Reshaping a nanobody against a bacterial acylphosphatase

The nanobody covers a patch of bacterial acylphosphatase where a helix lies beside a beta sheet. The helix offers hydrophobic side chains, while the strands mix a tyrosine and leucines with charged residues. All structures and binding effects here are computed predictions, not experimental observations.

Target sequence: MVMALRTVYLLVTGKVQGVFFRQSTRRTAQALGLCGYVRNLASGQVEALVQGESSAVQVLITYCSTGPERARVDRLDQEELSSENLHQFLTLMGVDSIGEGFSLLPDR

Starting nanobody: QVQLQESGGGLVQPGGSLRLSCAASGSISGILRTGWYRQAPGKQREQVATIIFRFRTDYADSVKGRFTISRDNAKNTVYLQMNSLKPEDTAVYYCNAGGASGRRLRVESWGQGTQVTVSS

Numbering is sequential along each chain, with no antibody scheme. In the binder's CDR1, L32 and R33 rest on target L92. In CDR2, I52 meets target F89 and L92, F53 lies among target Y9, E79, L81 and F89, and F55 covers target Y9, L11 and D77 through E79. Binder R56 hydrogen-bonds to target Y9 and forms a salt bridge with E47. This is the first working design, and each mutant is built from and compared with the working design of the moment.

L32->N/F53->Q/A100->Y gives a large predicted loss, and the binder has no reliable placement. Polar amides replace two hydrophobic side chains that touched target F89, a plausible cause, although the added tyrosine may contribute.

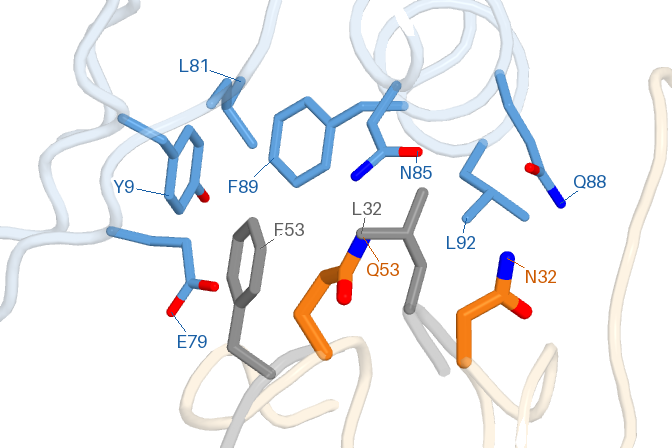
F53->Q and L32->N near target Y9, F89 and L92, with old side chains gray, new ones orange and target residues blue. In every panel, a dashed line is a polar contact in that particular model; the text goes by what most predictions agree on, which may be fewer bonds.

L32->V/R56->L/G99->T brings a large predicted loss and leaves the binding geometry uncertain. Leucine can reproduce neither the arginine's salt bridge to target E47 nor its hydrogen bond to Y9, but the three changes cannot be separated.

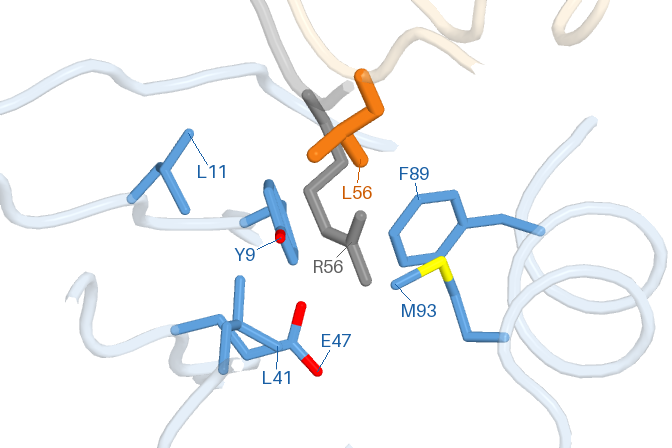
R56->L near target Y9, L41 and E47.

R56->V alone causes a large predicted loss, again without a dependable pose. The short valine probably cannot replace a long, charged side chain that lies along target Y9, L11 and L41 and pairs with E47.

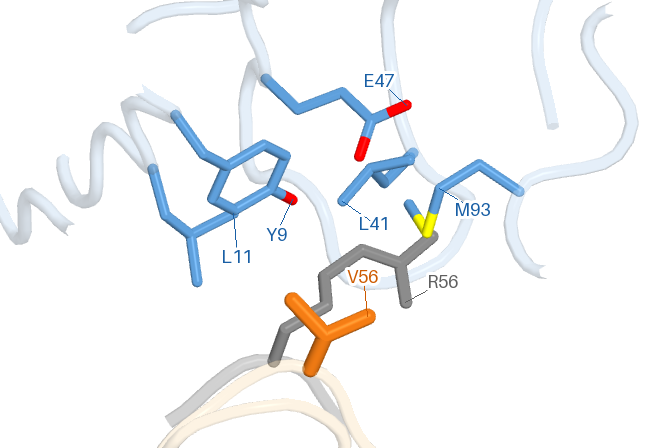
R56->V beside target Y9, L11 and E47.

For F53->T/F55->K/A100->V, the predicted loss is large. No clear arrangement emerges, perhaps because both rings that packed against target Y9 give way to more polar side chains.

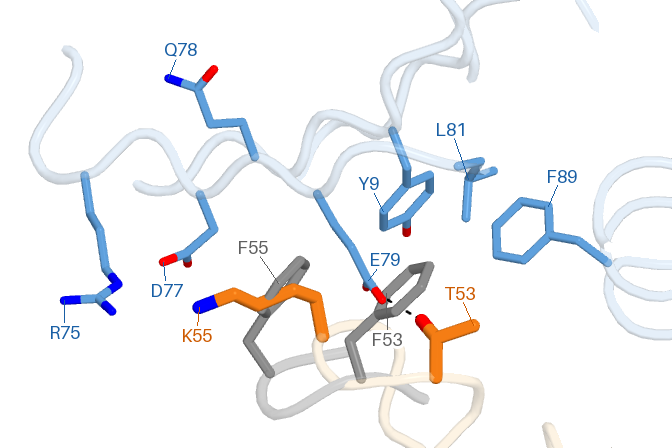
F55->K and F53->T near target Y9, D77 and E79.

L32->I/F53->R/R56->I produces a large predicted loss. Binder R53 gains a salt bridge to target E79, but I56 cannot pair with target E47, and binder F55 lets go of target Y9, L11 and Q78. The new polar contacts apparently do not repay this disruption.

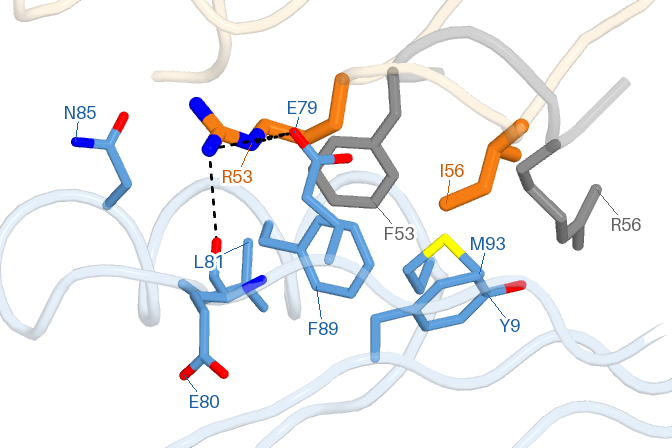
R56->I and F53->R among target Y9, E79, F89 and M93.

A large predicted loss follows F55->Y/R56->Y/G98->I. The complex is too uncertain to assign contacts, though tyrosine at binder position 56 lacks the charge that complemented target E47.

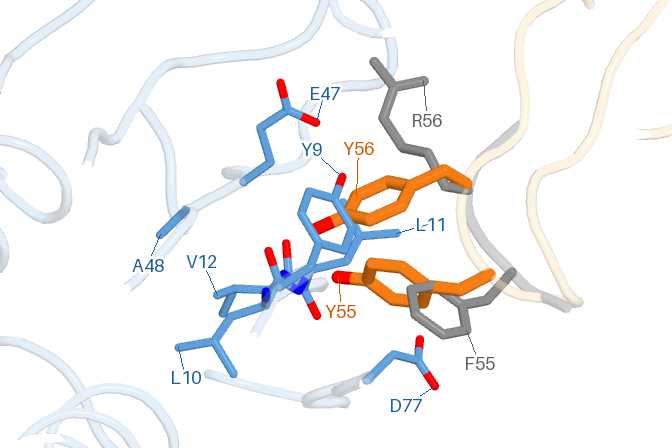
R56->Y and F55->Y, overlaid on the earlier pose, near target Y9, E47 and D77.

F53->Y/F55->M/R103->K shows a large predicted loss. Binder Y53 hydrogen-bonds to target N85 but leaves Y9, binder M55 misses target L11, and binder R56 loses its hydrogen bond to target Y9. A looser fit around that tyrosine may be responsible.

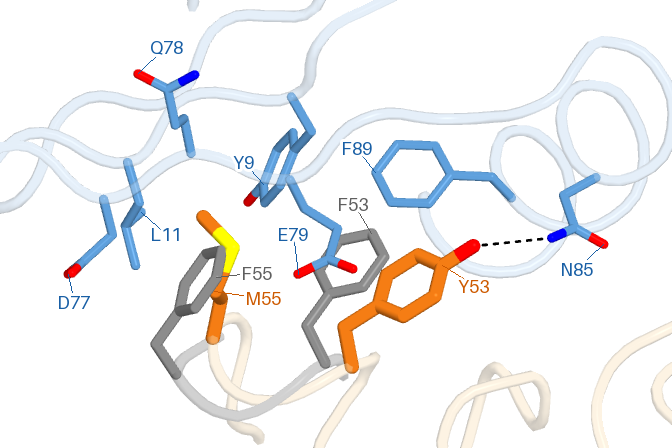
F55->M and F53->Y with target Y9, L11 and N85.

With L32->D/R56->E/A100->P comes a large predicted loss, and no trustworthy pose. In the old arrangement, the glutamate would face the like charge of target E47, and the aspartate would sit against hydrophobic target F89 and L92. Both are likely to be costly.

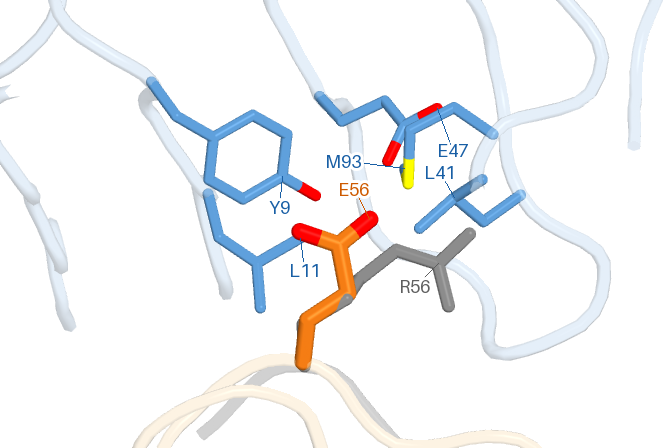
R56->E, overlaid on the earlier pose, near target Y9 and E47.

F53->W by itself yields a large predicted loss. Tryptophan touches target Y9, E79, L81 and F89 just as phenylalanine does, so the contacts do not explain the result. The larger ring may simply fit less well.

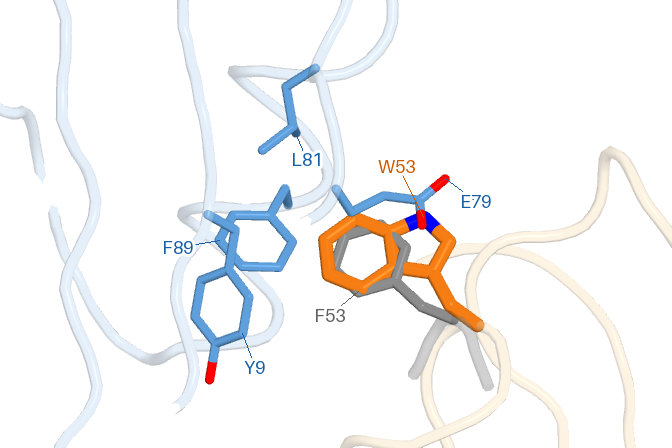
F53->W among target Y9, E79, L81 and F89.

F55->V/G99->T/R103->S leads to a large predicted loss. The small valine retains only target Y9 and D77, while binder R56 parts from target Y9 and binder I52 from target L92. Thinner packing seems to outweigh a new salt bridge from binder R54 to target E79.

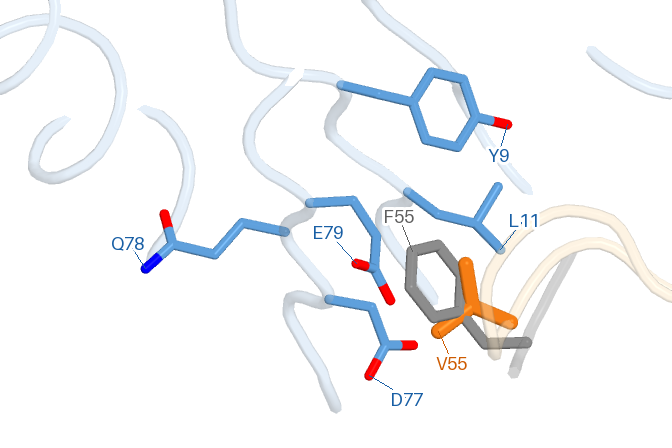
F55->V beside target Y9, L11 and D77.

The result of F55->I/R103->E/R106->I is a large predicted loss. Isoleucine at binder position 55 keeps the ring's contacts except target E79, so packing explains little. Removing two CDR3 arginines makes the binder less positive, which might matter although neither had a steady target contact.

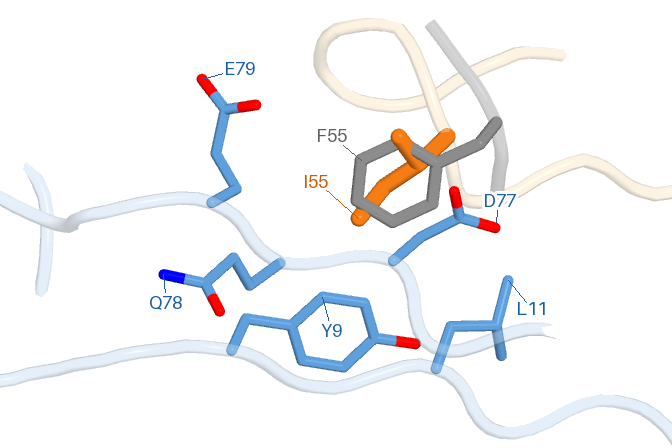
F55->I against target Y9, L11, D77 and Q78.

R33->S/R54->K/A100->V gives a predicted loss, milder than those before it. Binder V100 reaches target E84, but the serine only grazes target L92 and binder F55 loses target Q78. The lost packing may be worth more than the new contact.

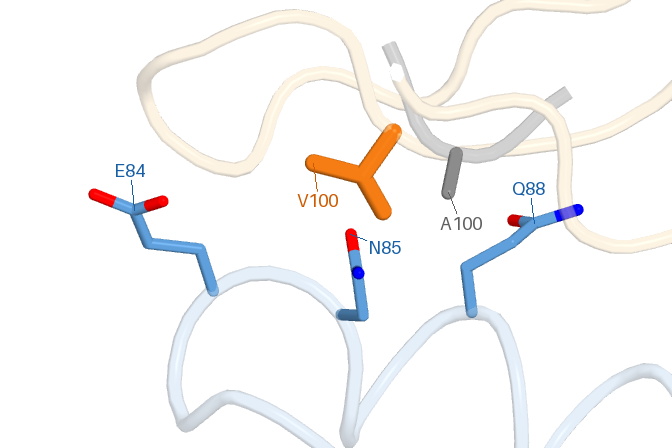
A100->V near target E84, N85 and Q88.

F53->D/R54->G/R103->G incurs a large predicted loss, with the binder's position unresolved. Aspartate would put a negative charge beside target E79 and F89, and the glycines may loosen their loops.

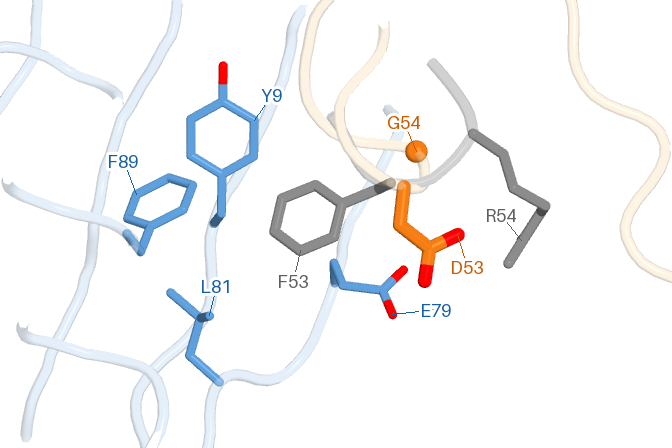
F53->D and R54->G, overlaid on the earlier pose, near target E79 and F89.

For L32->V/R33->Y/R106->N, there is a large predicted loss. Binder Y33 still meets target L92 and binder N106 reaches target Q88, but the shorter V32 loses steady contact with the target helix. That lost reach is one possible cause.

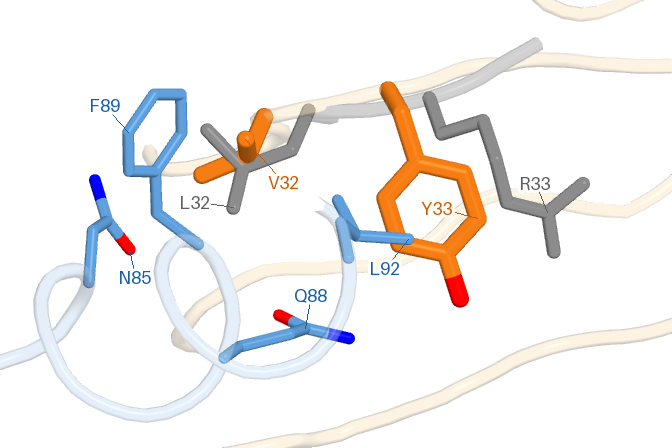
L32->V and R33->Y beside target Q88, F89 and L92.

F55->Y/R56->V/G99->Q results in a large predicted loss and no convincing pose. R56->V did the same alone, so little can be learned about its two companions.

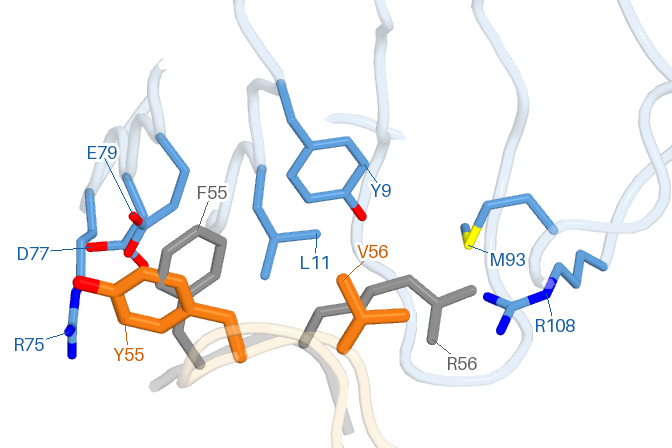
F55->Y and R56->V near target Y9, L11 and D77.

F53->L/F55->I/V107->A gives a predicted gain and becomes the working design. Binder L53 holds target Y9, E79 and F89, while binder I55 holds target Y9, D77 and Q78. Binder R56 loses its hydrogen bond to Y9, but binder R54 now packs against target E79, adding a salt bridge and a backbone hydrogen bond. Smaller hydrophobic neighbors may let this arginine settle against the strand. Binder A107 makes no steady contact, and no change can be credited alone, especially as F55->I also appeared in a losing mutant.

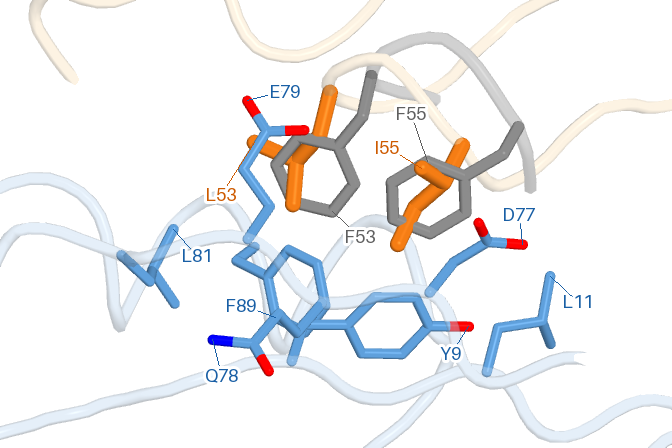
F55->I and F53->L among target Y9, D77, E79 and F89.

Added to that design, G99->Y/L105->T/R106->L brings a predicted gain, and all three changes are kept. Binder L106 lies against target L92, whereas the arginine had no stable partner. Binder I52 gains target M93 and binder A100 gains target N85 and Q88, while binder L32 releases N85 and L92. The tyrosine makes no lasting contact and the threonine only brushes Q88, so a hydrophobic match between L106 and the helix is the most direct, though unproven, explanation.

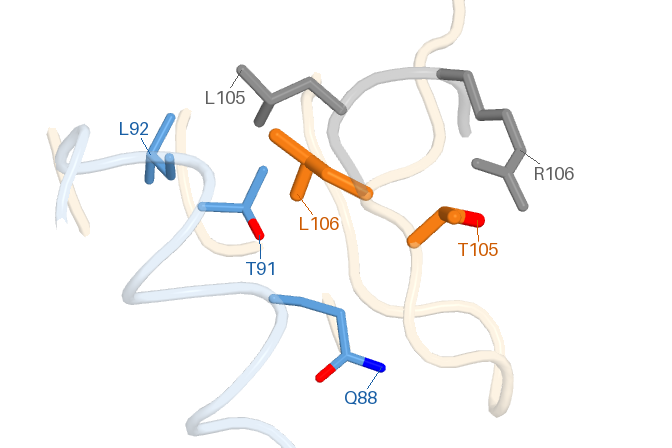
R106->L and L105->T near target Q88, T91 and L92, with the old binder overlaid on the new pose.

L53->T/I55->S/A100->D causes a large predicted loss and is set aside. Binder T53 hydrogen-bonds to target E79, but both it and S55 lose target Y9, and binder D100 loses target N85. Small polar side chains appear to cover the sheet poorly.

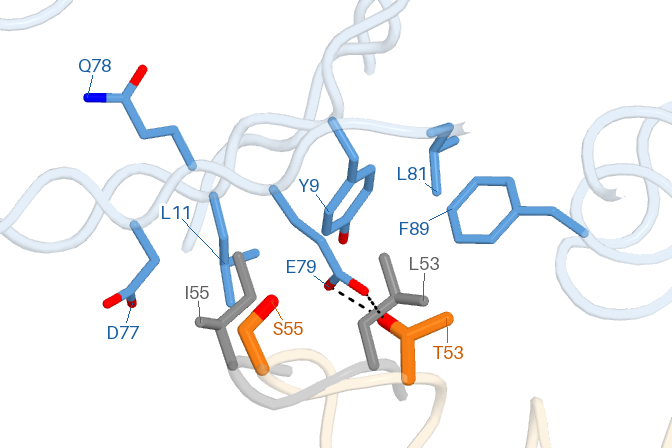
I55->S and L53->T near target Y9, D77 and E79.

G98->V alone yields a predicted gain and joins the working design. The valine lightly touches target L92, where glycine had no steady contact. Binder G102 gains a backbone hydrogen bond to target Q88 and binder L106 reaches target T91, while the backbone of binder R104 loses its bond to target H87. With so little direct contact, valine probably acts by shaping CDR3.

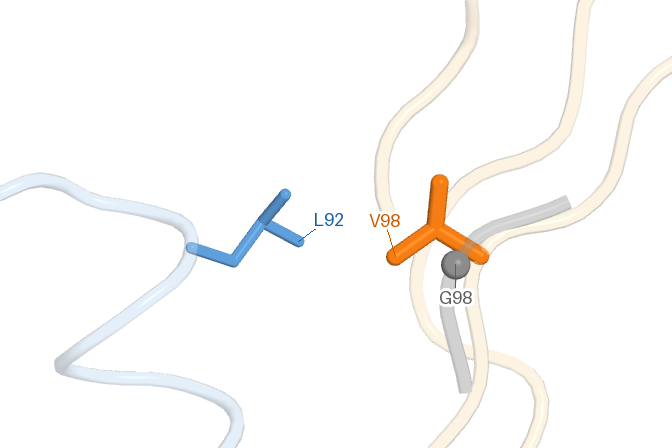
G98->V beside target L92.

The best design overall carries F53->L/F55->I/G98->V/G99->Y/L105->T/R106->L/V107->A. It shows a large predicted gain over the start, and its interface is modelled with confidence.

Final nanobody: QVQLQESGGGLVQPGGSLRLSCAASGSISGILRTGWYRQAPGKQREQVATIILRIRTDYADSVKGRFTISRDNAKNTVYLQMNSLKPEDTAVYYCNAVYASGRRTLAESWGQGTQVTVSS

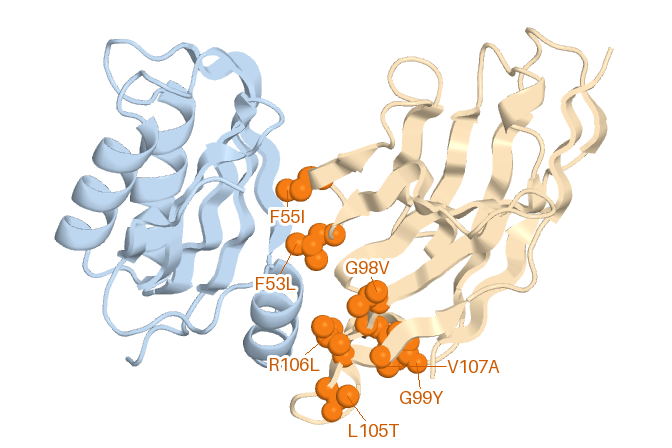
The final complex, with the target pale blue, the binder pale orange and side chains that differ from the start as orange spheres.

On the target's sheet, the predictions favor medium-sized hydrophobic side chains, binder L53 and I55, around target Y9. Beside them they favor two arginines, binder R54 pairing with target E79 and binder R56 with target E47. On the helix, binder L32, R33 and I52 cover target Q88, F89, L92 and M93. The favored CDR3 has valine at 98, leucine at 106 against target T91 and L92, and hydrogen bonds from residues 102 to 104 to target H87 and Q88.

The predictions argue most directly against valine at binder position 56 and tryptophan at 53. On the weaker evidence of combined changes, they also discourage other replacements of R56, polar or charged residues at 53 and 55, and shorter or polar residues at 32.